# Mutating a minibinder against a cysteine hydrolase

The target is a cysteine hydrolase from a Chloroflexota bacterium.

Target sequence: MGVRIPWAPSRAGRFNLAELEIEPARTALLVVDLQRGYVEPSMGVGPTLRRFPEINQYYYGRLSSVVLPNVIRLIDFCRRHRLEVVFTRQGYQTRDARDLPPWNWRRAQVGVPEERLFWAGRPEFELVAELAQTDDLIVDKVSSGPFATSALDQYLRNLSIENLLIVGVLTNVAVETAARDAGDRGYNVIGVEDACAAYWPEEHEDAMSSASWWVAKSTGFIIETLGRALASLEAAPGEGPRRT

Starting binder: VSDTPDPDMTPEELVDAWQAVVDELARKEPEERRRLLKIWLRYLGAAMTYVEDSDEAVERMNEILREFRELEDAD

This is the structural model for those sequences.
């Protein structure tokens, strides 16, 4: 009952000719750090990016016209097929920032404000409105990648997840870190190239071309390919939804 | 300490280094310049965020970005 996803050659060139065979019902969507502070130009990183007009134009333009619409399509797709949707948030909980790793803790000590470091009591920390439903898993972390400082791996194991569709921001930071760590943990990793963004086009393209850690595919490819396989499974007698 | 940035490098020092890169690229042959431009553009986002706390460094880095664009368009 597996579905075959071509490993290459769309992004990785000719050395990645193998197909990735997955069980489509054991797939989760991992939505990385689509928080108001990363997405809304008026808060979080927005005031900083406004000082760099070309970055500001590219990043927010890509988020509004490409990434967010495609993430919404993927969330709707996953919910229709009873696939898990998991969200991550980066930020910190203590008022004195003592739970931040050394690099970010030092930024707090030199006066970088809570809204730029994403203190959990601030609006910048919250997910973009209407992405998550009340019963969705939301996983908080103080690290770039979600696995190192959260229970994400345990939750995915409890849900019997084998495959991750990874979307969100930034392609070359939290997304790439999640993808590399997930690969090392034994997950099949599919990077959804038109549902991720970095601050700069070359950063995004470089991260996506690192095919040794993931298979890069478009939103449309994922919906078509997994959609056919999942529809076939849902019609088959005796097949259940996801297992634990 | 290895390749981690020196915590006492100032934003001005980083901008000076990036200016030197752009000036050197202007002297390269077009084919080599095009290859090197792609390499350096991969790090531009990180450099711009490093200088974010200095108004003068931000302005200079934006000027350097425009110079990179001019070199890219010339090739």
């Amino acid at each position: 009952m597996g579905v075959r996803i071509p490993w290459a050659p769309s992004r990785a060139g000719r050395f990645n000719l193998a197909e990735l065979e997955i069980e489509p019902a054991r797939t989760a969507l991992l939505v990385v750090d689509l928080q108001r502070g990363y997405v809304e130009p008026s808060m979080g990183v927005g005031p900083t990016l406004r000082r760099f007009p070309e970055i500001n134009q590219y990043y927010y333009g890509r988020l509004s016209s490409v990434v967010l619409p495609n993430v919404i399509r993927l969330i709707d797709f996953c919910r229709r097929h009873r696939l898990e949707v998991v969200f991550t948030r980066q930020g910190y909980q203590t008022r004195d920032a003592r739970d931040l790793p050394p690099w970010n803790w030092r930024r707090a000590q030199v006066g970088v404000p809570e809204e730029r470091l994403f203190w959990a009591g601030r609006p910048e920390f919250e997910l973009v409105a209407e992405l998550a439903q009340t019963d969705d898993l939301i996983v908080d972390k103080v690290s770039s990648g979600p696995f190192a400082t959260s229970a994400l791996d345990q939750y995915l194991r409890n849900l019997s997840i084998e495959n991750l569709l990874i979307v969100g921001v930034l392609t070359n930071v939290a997304v790439e870190t999640a993808a590399r760590d997930a690969g090392d943990r034994g997950y099949n990793v599919i990077g959804v190239e038109d549902a991720c963004a970095a601050y700069w086009p070359e950063e995004h393209e470089d991260a996506m071309s690192s095919a040794s850690w993931w298979v890069a595919k478009s939103t449309g490819f994922i919906i078509e390919t997994l959609g056919r396989a999942l529809a076939s499974l849902e019609a088959a007698p005796g097949e259940g939804p996801r297992r634990t | 300490v290895s390749d981690t940035p020196d915590p006492d490098m100032t934003p001005e020092e980083l901008v000076d280094a990036w200016q030197a890169v752009v000036d050197e690229l202007a002297r390269k042959e077009p084919e080599e310049r095009r290859r090197l431009l792609k390499i350096w553009l991969r790090y531009l986002g990180a450099a711009m965020t490093y200088v974010e706390d200095s108004d003068e460094a931000v302005e200079r880095m934006n000027e350097i970005l425009r110079e990179f664009r001019e070199l890219e368009d010339a090739d």

All structures and outcomes here are computed predictions, with no binding measurements behind them.

## Step 1: p.Leu41Tyr and p.Leu65Gly

Binder Leu41, on helix 2, rests against target Glu202, while Leu65, on binder helix 3, only grazes target Glu54. With tyrosine and glycine in their places, the modelled interaction gets much weaker, and the binder cannot be placed reliably. Tyrosine may be too bulky, or glycine may loosen the helix. The starting design remains the current lead.

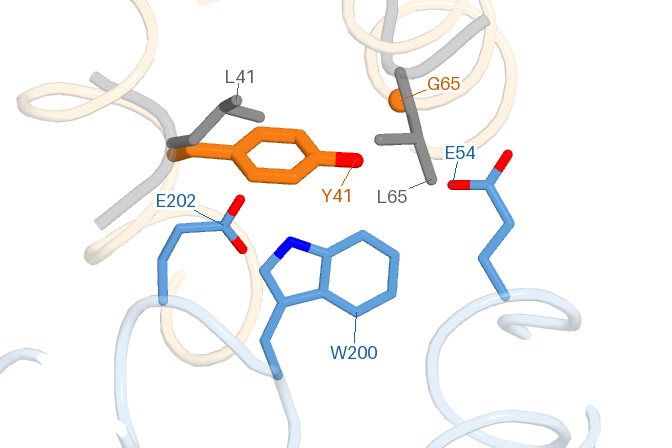
Mutations p.Leu41Tyr and p.Leu65Gly, with old side chains gray, new ones orange, and target Glu54, Trp200 and Glu202 blue. Throughout, dashed lines are the polar contacts of just the one model drawn; only those that persist from model to model count as bonds in the text.

## Step 2: p.Gly45Gln, p.Ser54Asp and p.Val58Ser

In the binder, Gly45 on helix 2 brushes target Glu203, loop residue Ser54 brushes target Arg51, and Val58 on helix 3 sits against target Arg51 and Phe52. The modelled interaction is far weaker after these mutations, with no dependable arrangement, so they are dropped. Glutamine may not fit where glycine did, and serine would offer target Phe52 little nonpolar surface.

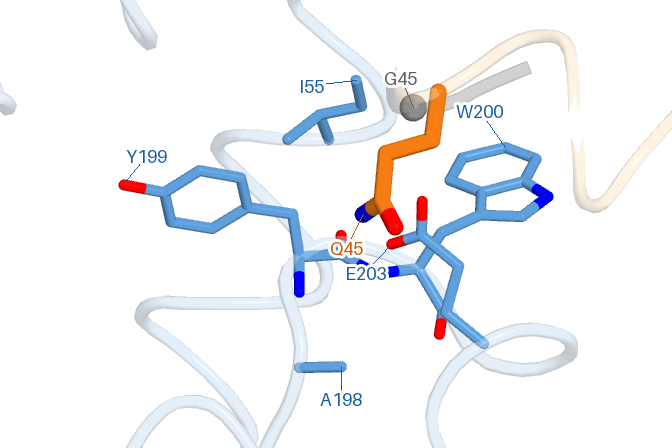
Mutation p.Gly45Gln overlaid on the earlier pose, with target Ile55, Ala198, Tyr199, Trp200 and Glu203.

## Step 3: p.Thr49Ser and p.Val51Asn

Binder Thr49, on helix 2, makes glancing contact with target Tyr199, as does Val51, in the following loop, with target Phe52. The modelled interaction gets much stronger, and this variant becomes the current lead.

Neither new residue touches the target steadily. Elsewhere on the binder, Trp40 now meets target Trp200, Leu65 meets target Ile55, and Lys38 replaces Arg42 in a salt bridge to target Asp206. Binder Arg69 loses its bridge to target Glu54. Removing β-branched side chains near the loop may let the helices settle differently, though neither mutation can be credited alone.

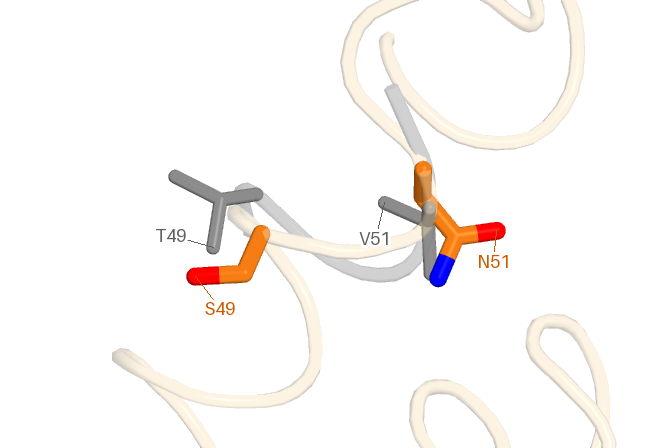
Mutations p.Thr49Ser and p.Val51Asn, with the old binder overlaid on the new pose and no target residue near enough to draw.

## Step 4: p.Asp55Glu, p.Val58Leu and p.Leu65Ile

Along binder helix 3, Asp55 forms a salt bridge with target Arg51, Val58 touches target Arg51 and Phe52, and Leu65 lies against target Ile55 and Trp200. The result is a much weaker modelled interaction and an uncertain placement, so the current lead stays. Charge and hydrophobicity are conserved, which suggests that length or branching matters on this face.

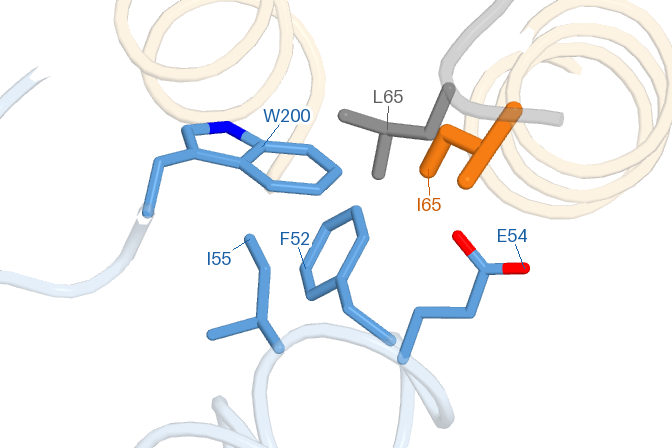
Mutation p.Leu65Ile beside target Phe52, Glu54, Ile55 and Trp200.

## Step 5: p.Asp53Glu and p.Asn62Ser

Asp53 in the binder loop pairs with target Arg116. Binder Asn62, on helix 3, hydrogen-bonds to the backbone of target Arg51 and leans on target Phe52. Mutating both weakens the modelled interaction sharply, leaving no well-defined complex, and neither change is kept. Serine can form hydrogen bonds, but may be too short to reach that backbone.

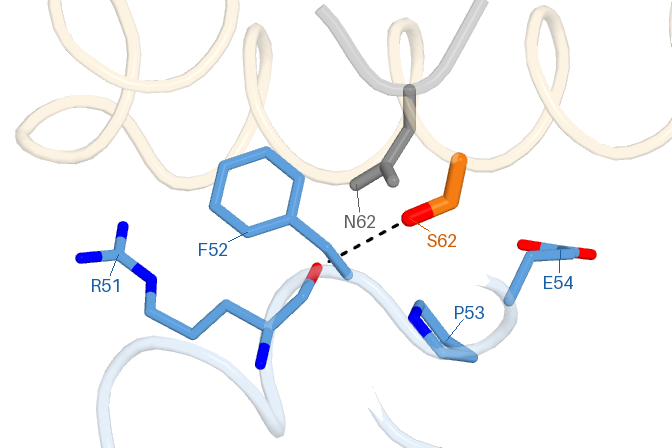
Mutation p.Asn62Ser with target Arg51, Phe52, Pro53 and Glu54.

## Step 6: p.Trp40Met and p.Arg69Tyr

Binder Trp40 on helix 2 and Arg69 on helix 3 both contact target Trp200. The modelled interaction becomes far weaker, and the current lead is unchanged. No trustworthy geometry emerges, but methionine lacks the broad face of an indole and tyrosine is stiffer than arginine, so either could spoil the fit around the target tryptophan.

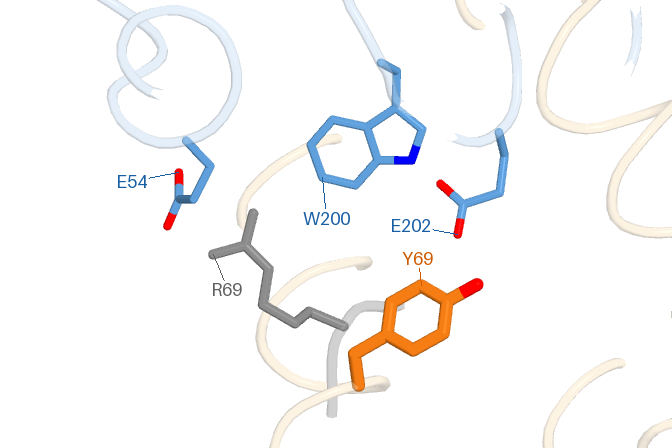
Mutation p.Arg69Tyr overlaid on the earlier pose, with target Glu54, Trp200 and Glu202.

## Step 7: p.Thr4Val, p.Met48Leu and p.Arg66Glu

Binder Thr4, in the N-terminal loop, has no lasting target contact. Met48 on binder helix 2 nestles against target Phe52 and Ile55, and Arg66 on helix 3 skims target Glu54. These mutations give a much weaker modelled interaction, without a settled position, and are discarded. Branched leucine may fit less well than flexible methionine, and the new glutamate could repel target Glu54.

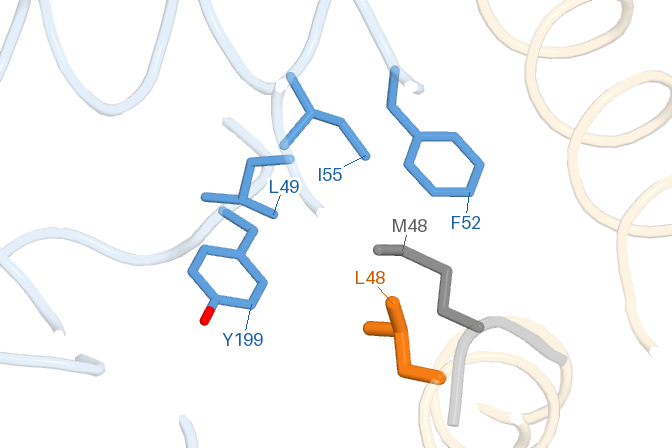
Mutation p.Met48Leu overlaid on the earlier pose, with target Leu49, Phe52, Ile55 and Tyr199.

## Step 8: p.Glu52Lys, p.Asn62Phe and p.Glu72Asn

Glu52 in the binder loop touches target Thr48, makes a backbone hydrogen bond to target Arg51, and forms salt bridges with target Arg107 and Arg116. On binder helix 3, Asn62 bonds to the target backbone and Glu72 lies near the like-charged target Glu202. The modelled interaction weakens greatly, and the current lead holds. The binding mode is unresolved, but lysine would face arginines and phenylalanine cannot make asparagine's hydrogen bond; either could outweigh any relief of repulsion.

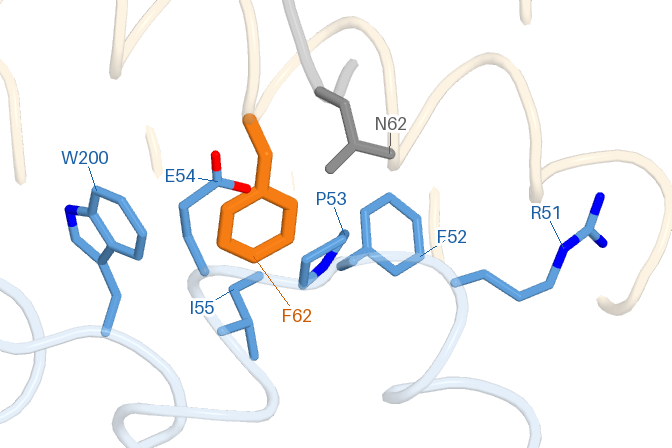
Mutation p.Asn62Phe overlaid on the earlier pose, with target Arg51 through Ile55 and Trp200.

## Step 9: p.Leu65Ala and p.Phe68His

On binder helix 3, Leu65 covers target Ile55 and Trp200, and Phe68 lies against target Trp200 and Glu202. This variant has a far weaker modelled interaction, cannot be positioned with confidence, and is set aside. Both mutations reduce nonpolar surface, probably leaving target Trp200 less well covered.

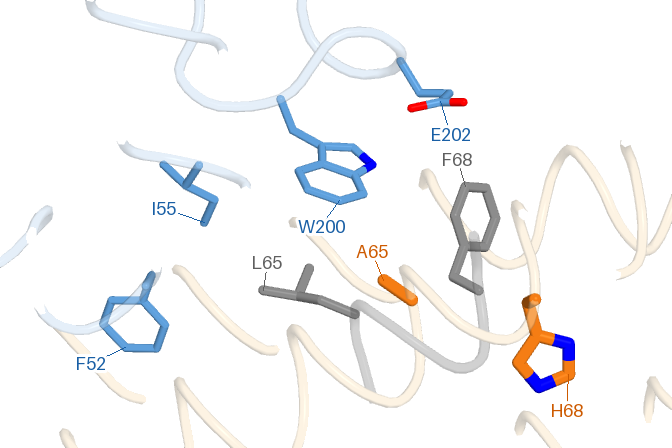
Mutations p.Leu65Ala and p.Phe68His overlaid on the earlier pose, with target Phe52, Ile55, Trp200 and Glu202.

## Step 10: p.Leu41Trp, p.Glu52Asp and p.Glu72Lys

In the current lead, Leu41 touches target Glu202, Glu203 and Asp206, Glu52 bridges to target Arg107 and Arg116, and Glu72 neighbours target Glu202. The modelled interaction gets much weaker, with no credible placement, and nothing carries forward. Lysine should complement target Glu202, but tryptophan may crowd the target helix, and the shorter aspartate could disturb the binder loop.

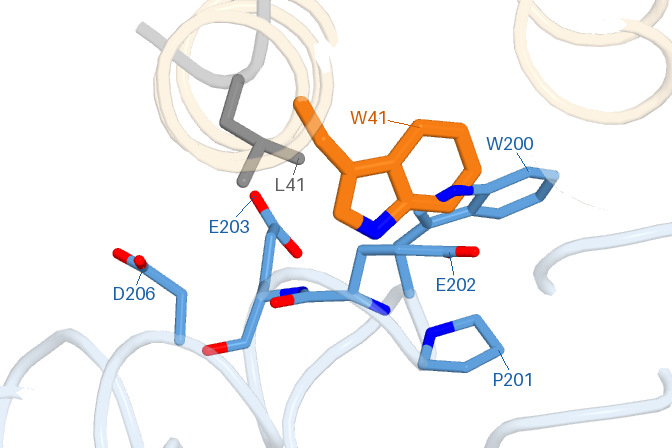
Mutation p.Leu41Trp overlaid on the earlier pose, with target Trp200 through Glu203 and Asp206.

## Step 11: p.Met48Arg and p.Leu65Trp

Binder Met48 contacts target Phe52 and Ile55, and binder Leu65 contacts target Ile55 and Trp200. Replacing them leaves the modelled interaction far weaker, so the current lead stands.

Binder Arg48 lies against target Phe52 and Tyr199, and binder Trp65 against target Glu54 and Trp200, so neither reaches target Ile55. Binder Phe68 loses target Trp200, although binder Arg69 regains its bridge to target Glu54. The lost hydrophobic packing probably costs more than that bridge returns.

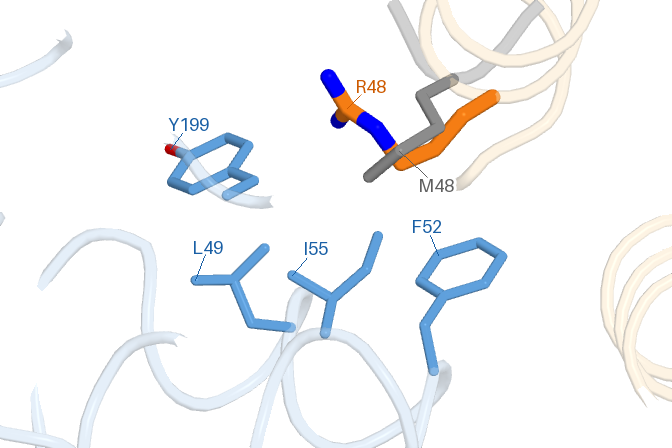
Mutation p.Met48Arg among target Leu49, Phe52, Ile55 and Tyr199.

## Step 12: p.Lys38Arg and p.Asn62Met

Lys38 on binder helix 2 pairs with target Asp206, while binder Asn62 holds the backbone of target Arg51. A much weaker modelled interaction follows, with the complex poorly defined, and both mutations are dropped. Arginine keeps the charge, so the missing amide at binder position 62 is the likelier cause, though it is not isolated.

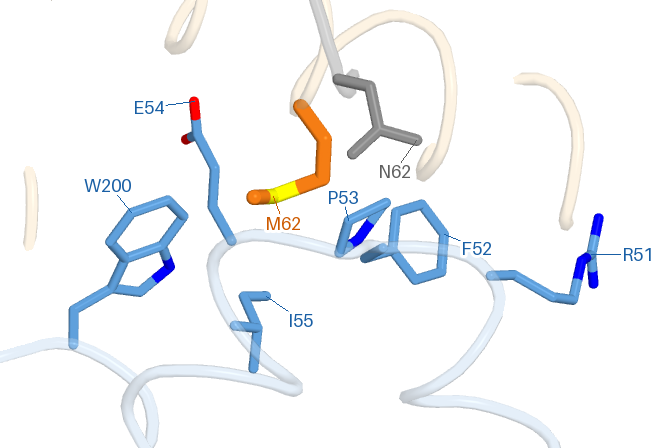
Mutation p.Asn62Met with target Arg51 through Ile55 and Trp200.

## Step 13: p.Asp53Ser, p.Asn62Ile and p.Leu65Phe

In the binder, Asp53 bridges to target Arg116, Asn62 engages target Arg51 and Phe52, and Leu65 rests on target Ile55 and Trp200. The modelled interaction is greatly weakened, and the current lead remains. With no reliable structure, the lost charge, the lost hydrogen bond and an oversized ring are all plausible causes.

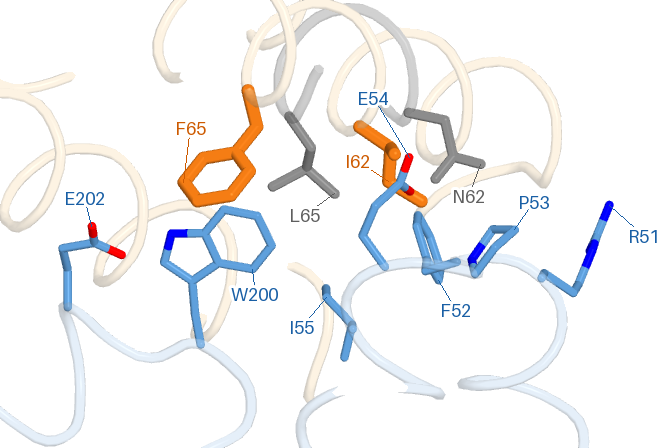
Mutations p.Asn62Ile and p.Leu65Phe overlaid on the earlier pose, with target Arg51 through Ile55, Trp200 and Glu202.

## Step 14: p.Ala26Lys, p.Glu52Ile and p.Val58Thr

Ala26 on binder helix 1 has no regular target partner. Binder Glu52 pairs with target Arg107 and Arg116, and binder Val58 abuts target Arg51 and Phe52. Together the mutations make the modelled interaction much weaker and the placement doubtful, so the variant is not kept. Threonine has valine's shape but would put a hydroxyl against the target's aromatic ring, which may be costly; the other mutations could also contribute.

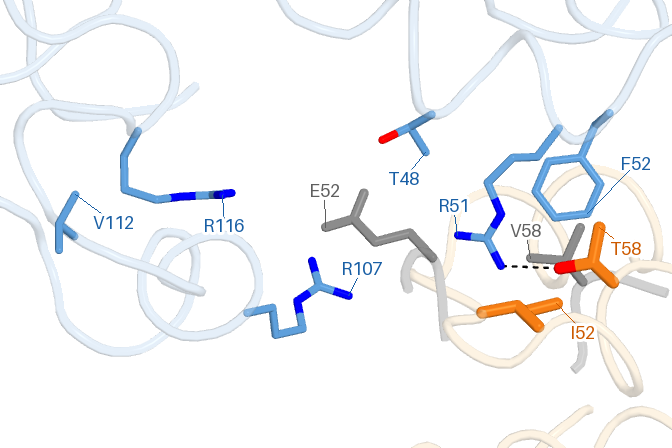
Mutations p.Glu52Ile and p.Val58Thr with target Thr48, Arg51, Phe52, Arg107, Val112 and Arg116.

## Step 15: p.Met48Phe, p.Glu52Pro and p.Glu72Thr

In the binder, Met48 sits on target Phe52 and Ile55, Glu52 makes its salt bridges and backbone bond to target Arg51, and Glu72 faces target Glu202. The modelled interaction comes out far weaker, without a convincing complex, and the current lead is retained. Phenylalanine may be too rigid for methionine's niche, and proline could bend the loop away from its hydrogen bond.

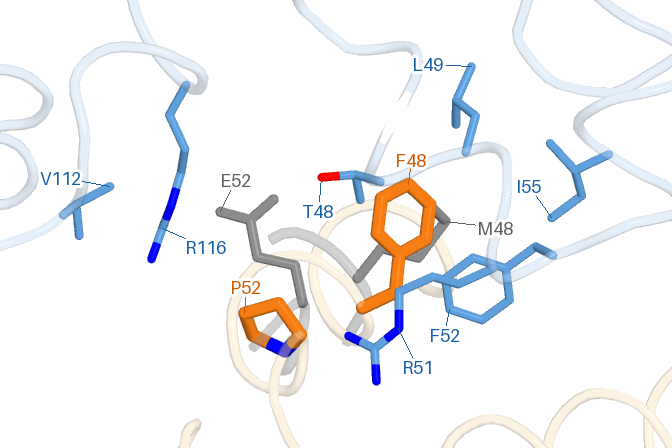
Mutations p.Glu52Pro and p.Met48Phe with target Thr48, Leu49, Arg51, Phe52, Ile55, Val112 and Arg116.

## Step 16: p.Glu29Pro, p.Arg34Glu and p.Glu52Ile

Binder Glu29, in a loop, and Arg34, on helix 2, make no persistent target contact, whereas binder Glu52 engages target Thr48, Arg51, Arg107 and Arg116. The modelled interaction gets stronger, making this variant the current lead.

Binder Ile52 keeps only the backbone bond to target Arg51, and binder Asp53 loses its bridge to target Arg116. Meanwhile binder Leu44 gains contact with target Glu203, and binder Met48 with target Tyr199. The loop's salt bridges therefore look dispensable here. Since p.Glu52Ile also appears in step 14, the accompanying mutations appear to decide the outcome. Proline might stiffen the turn before helix 2, but the contacts do not show which mutation helps.

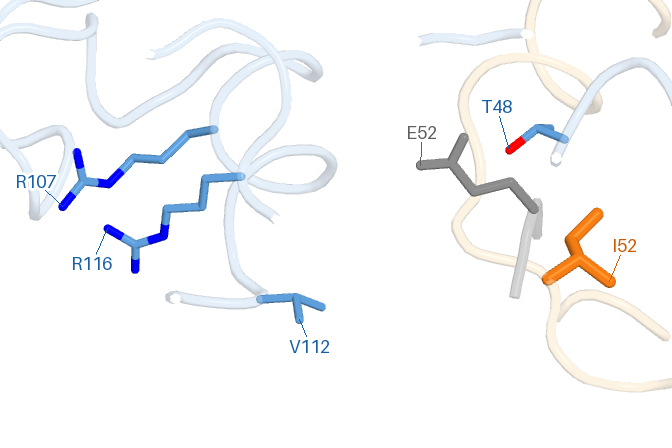
Mutation p.Glu52Ile with target Thr48, Arg107, Val112 and Arg116.

## The design carrying p.Glu29Pro, p.Arg34Glu, p.Thr49Ser, p.Val51Asn and p.Glu52Ile

The best design combines steps 3 and 16. Its modelled interaction is much stronger than the starting binder's, and its interface is predicted with confidence.

Final binder: VSDTPDPDMTPEELVDAWQAVVDELARKPPEERERLLKIWLRYLGAAMSYNIDSDEAVERMNEILREFRELEDAD

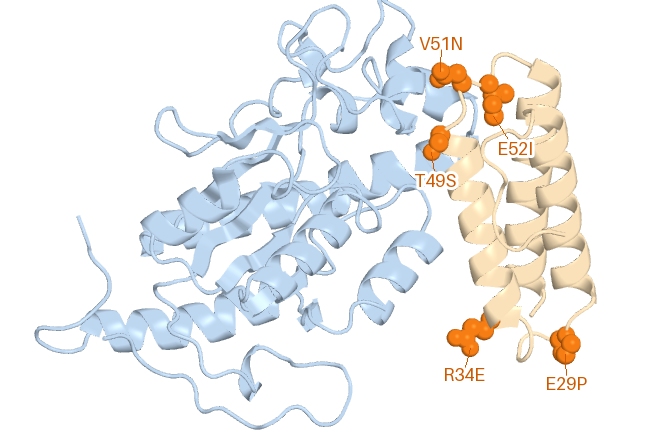
The final complex, with the target pale blue, the binder pale orange and side chains that differ from the start as orange spheres.

## What this target wants from a binder

The predictions favor a closely fitted nonpolar face over target Phe52, Ile55, Tyr199 and Trp200. The binder supplies it with aromatic Trp40 and Phe68, flexible Met48 and Met61, and aliphatic Leu44, Val58 and Leu65, while its Leu41 lies against target Glu202 and Asp206. Around that face, they favor an amide at binder Asn62 for the backbone of target Arg51, an acid at binder Asp55 for that arginine's charge, and a base at binder Lys38 for target Asp206. Binder position 52 keeps its backbone hydrogen bond but need not be acidic.

The predictions disfavor binder variants that put large rings at position 41 or replace Met48, Val58, Asn62 or Leu65, even conservatively. Those mutations always come with others, so each preference is an inference. Binder Glu72 remains close to target Glu202, yet no variant removing that like-charge pairing improves the modelled interaction. What the predictions favor is keeping the central side chains intact and varying the loops and nearby helix positions that may determine how they sit.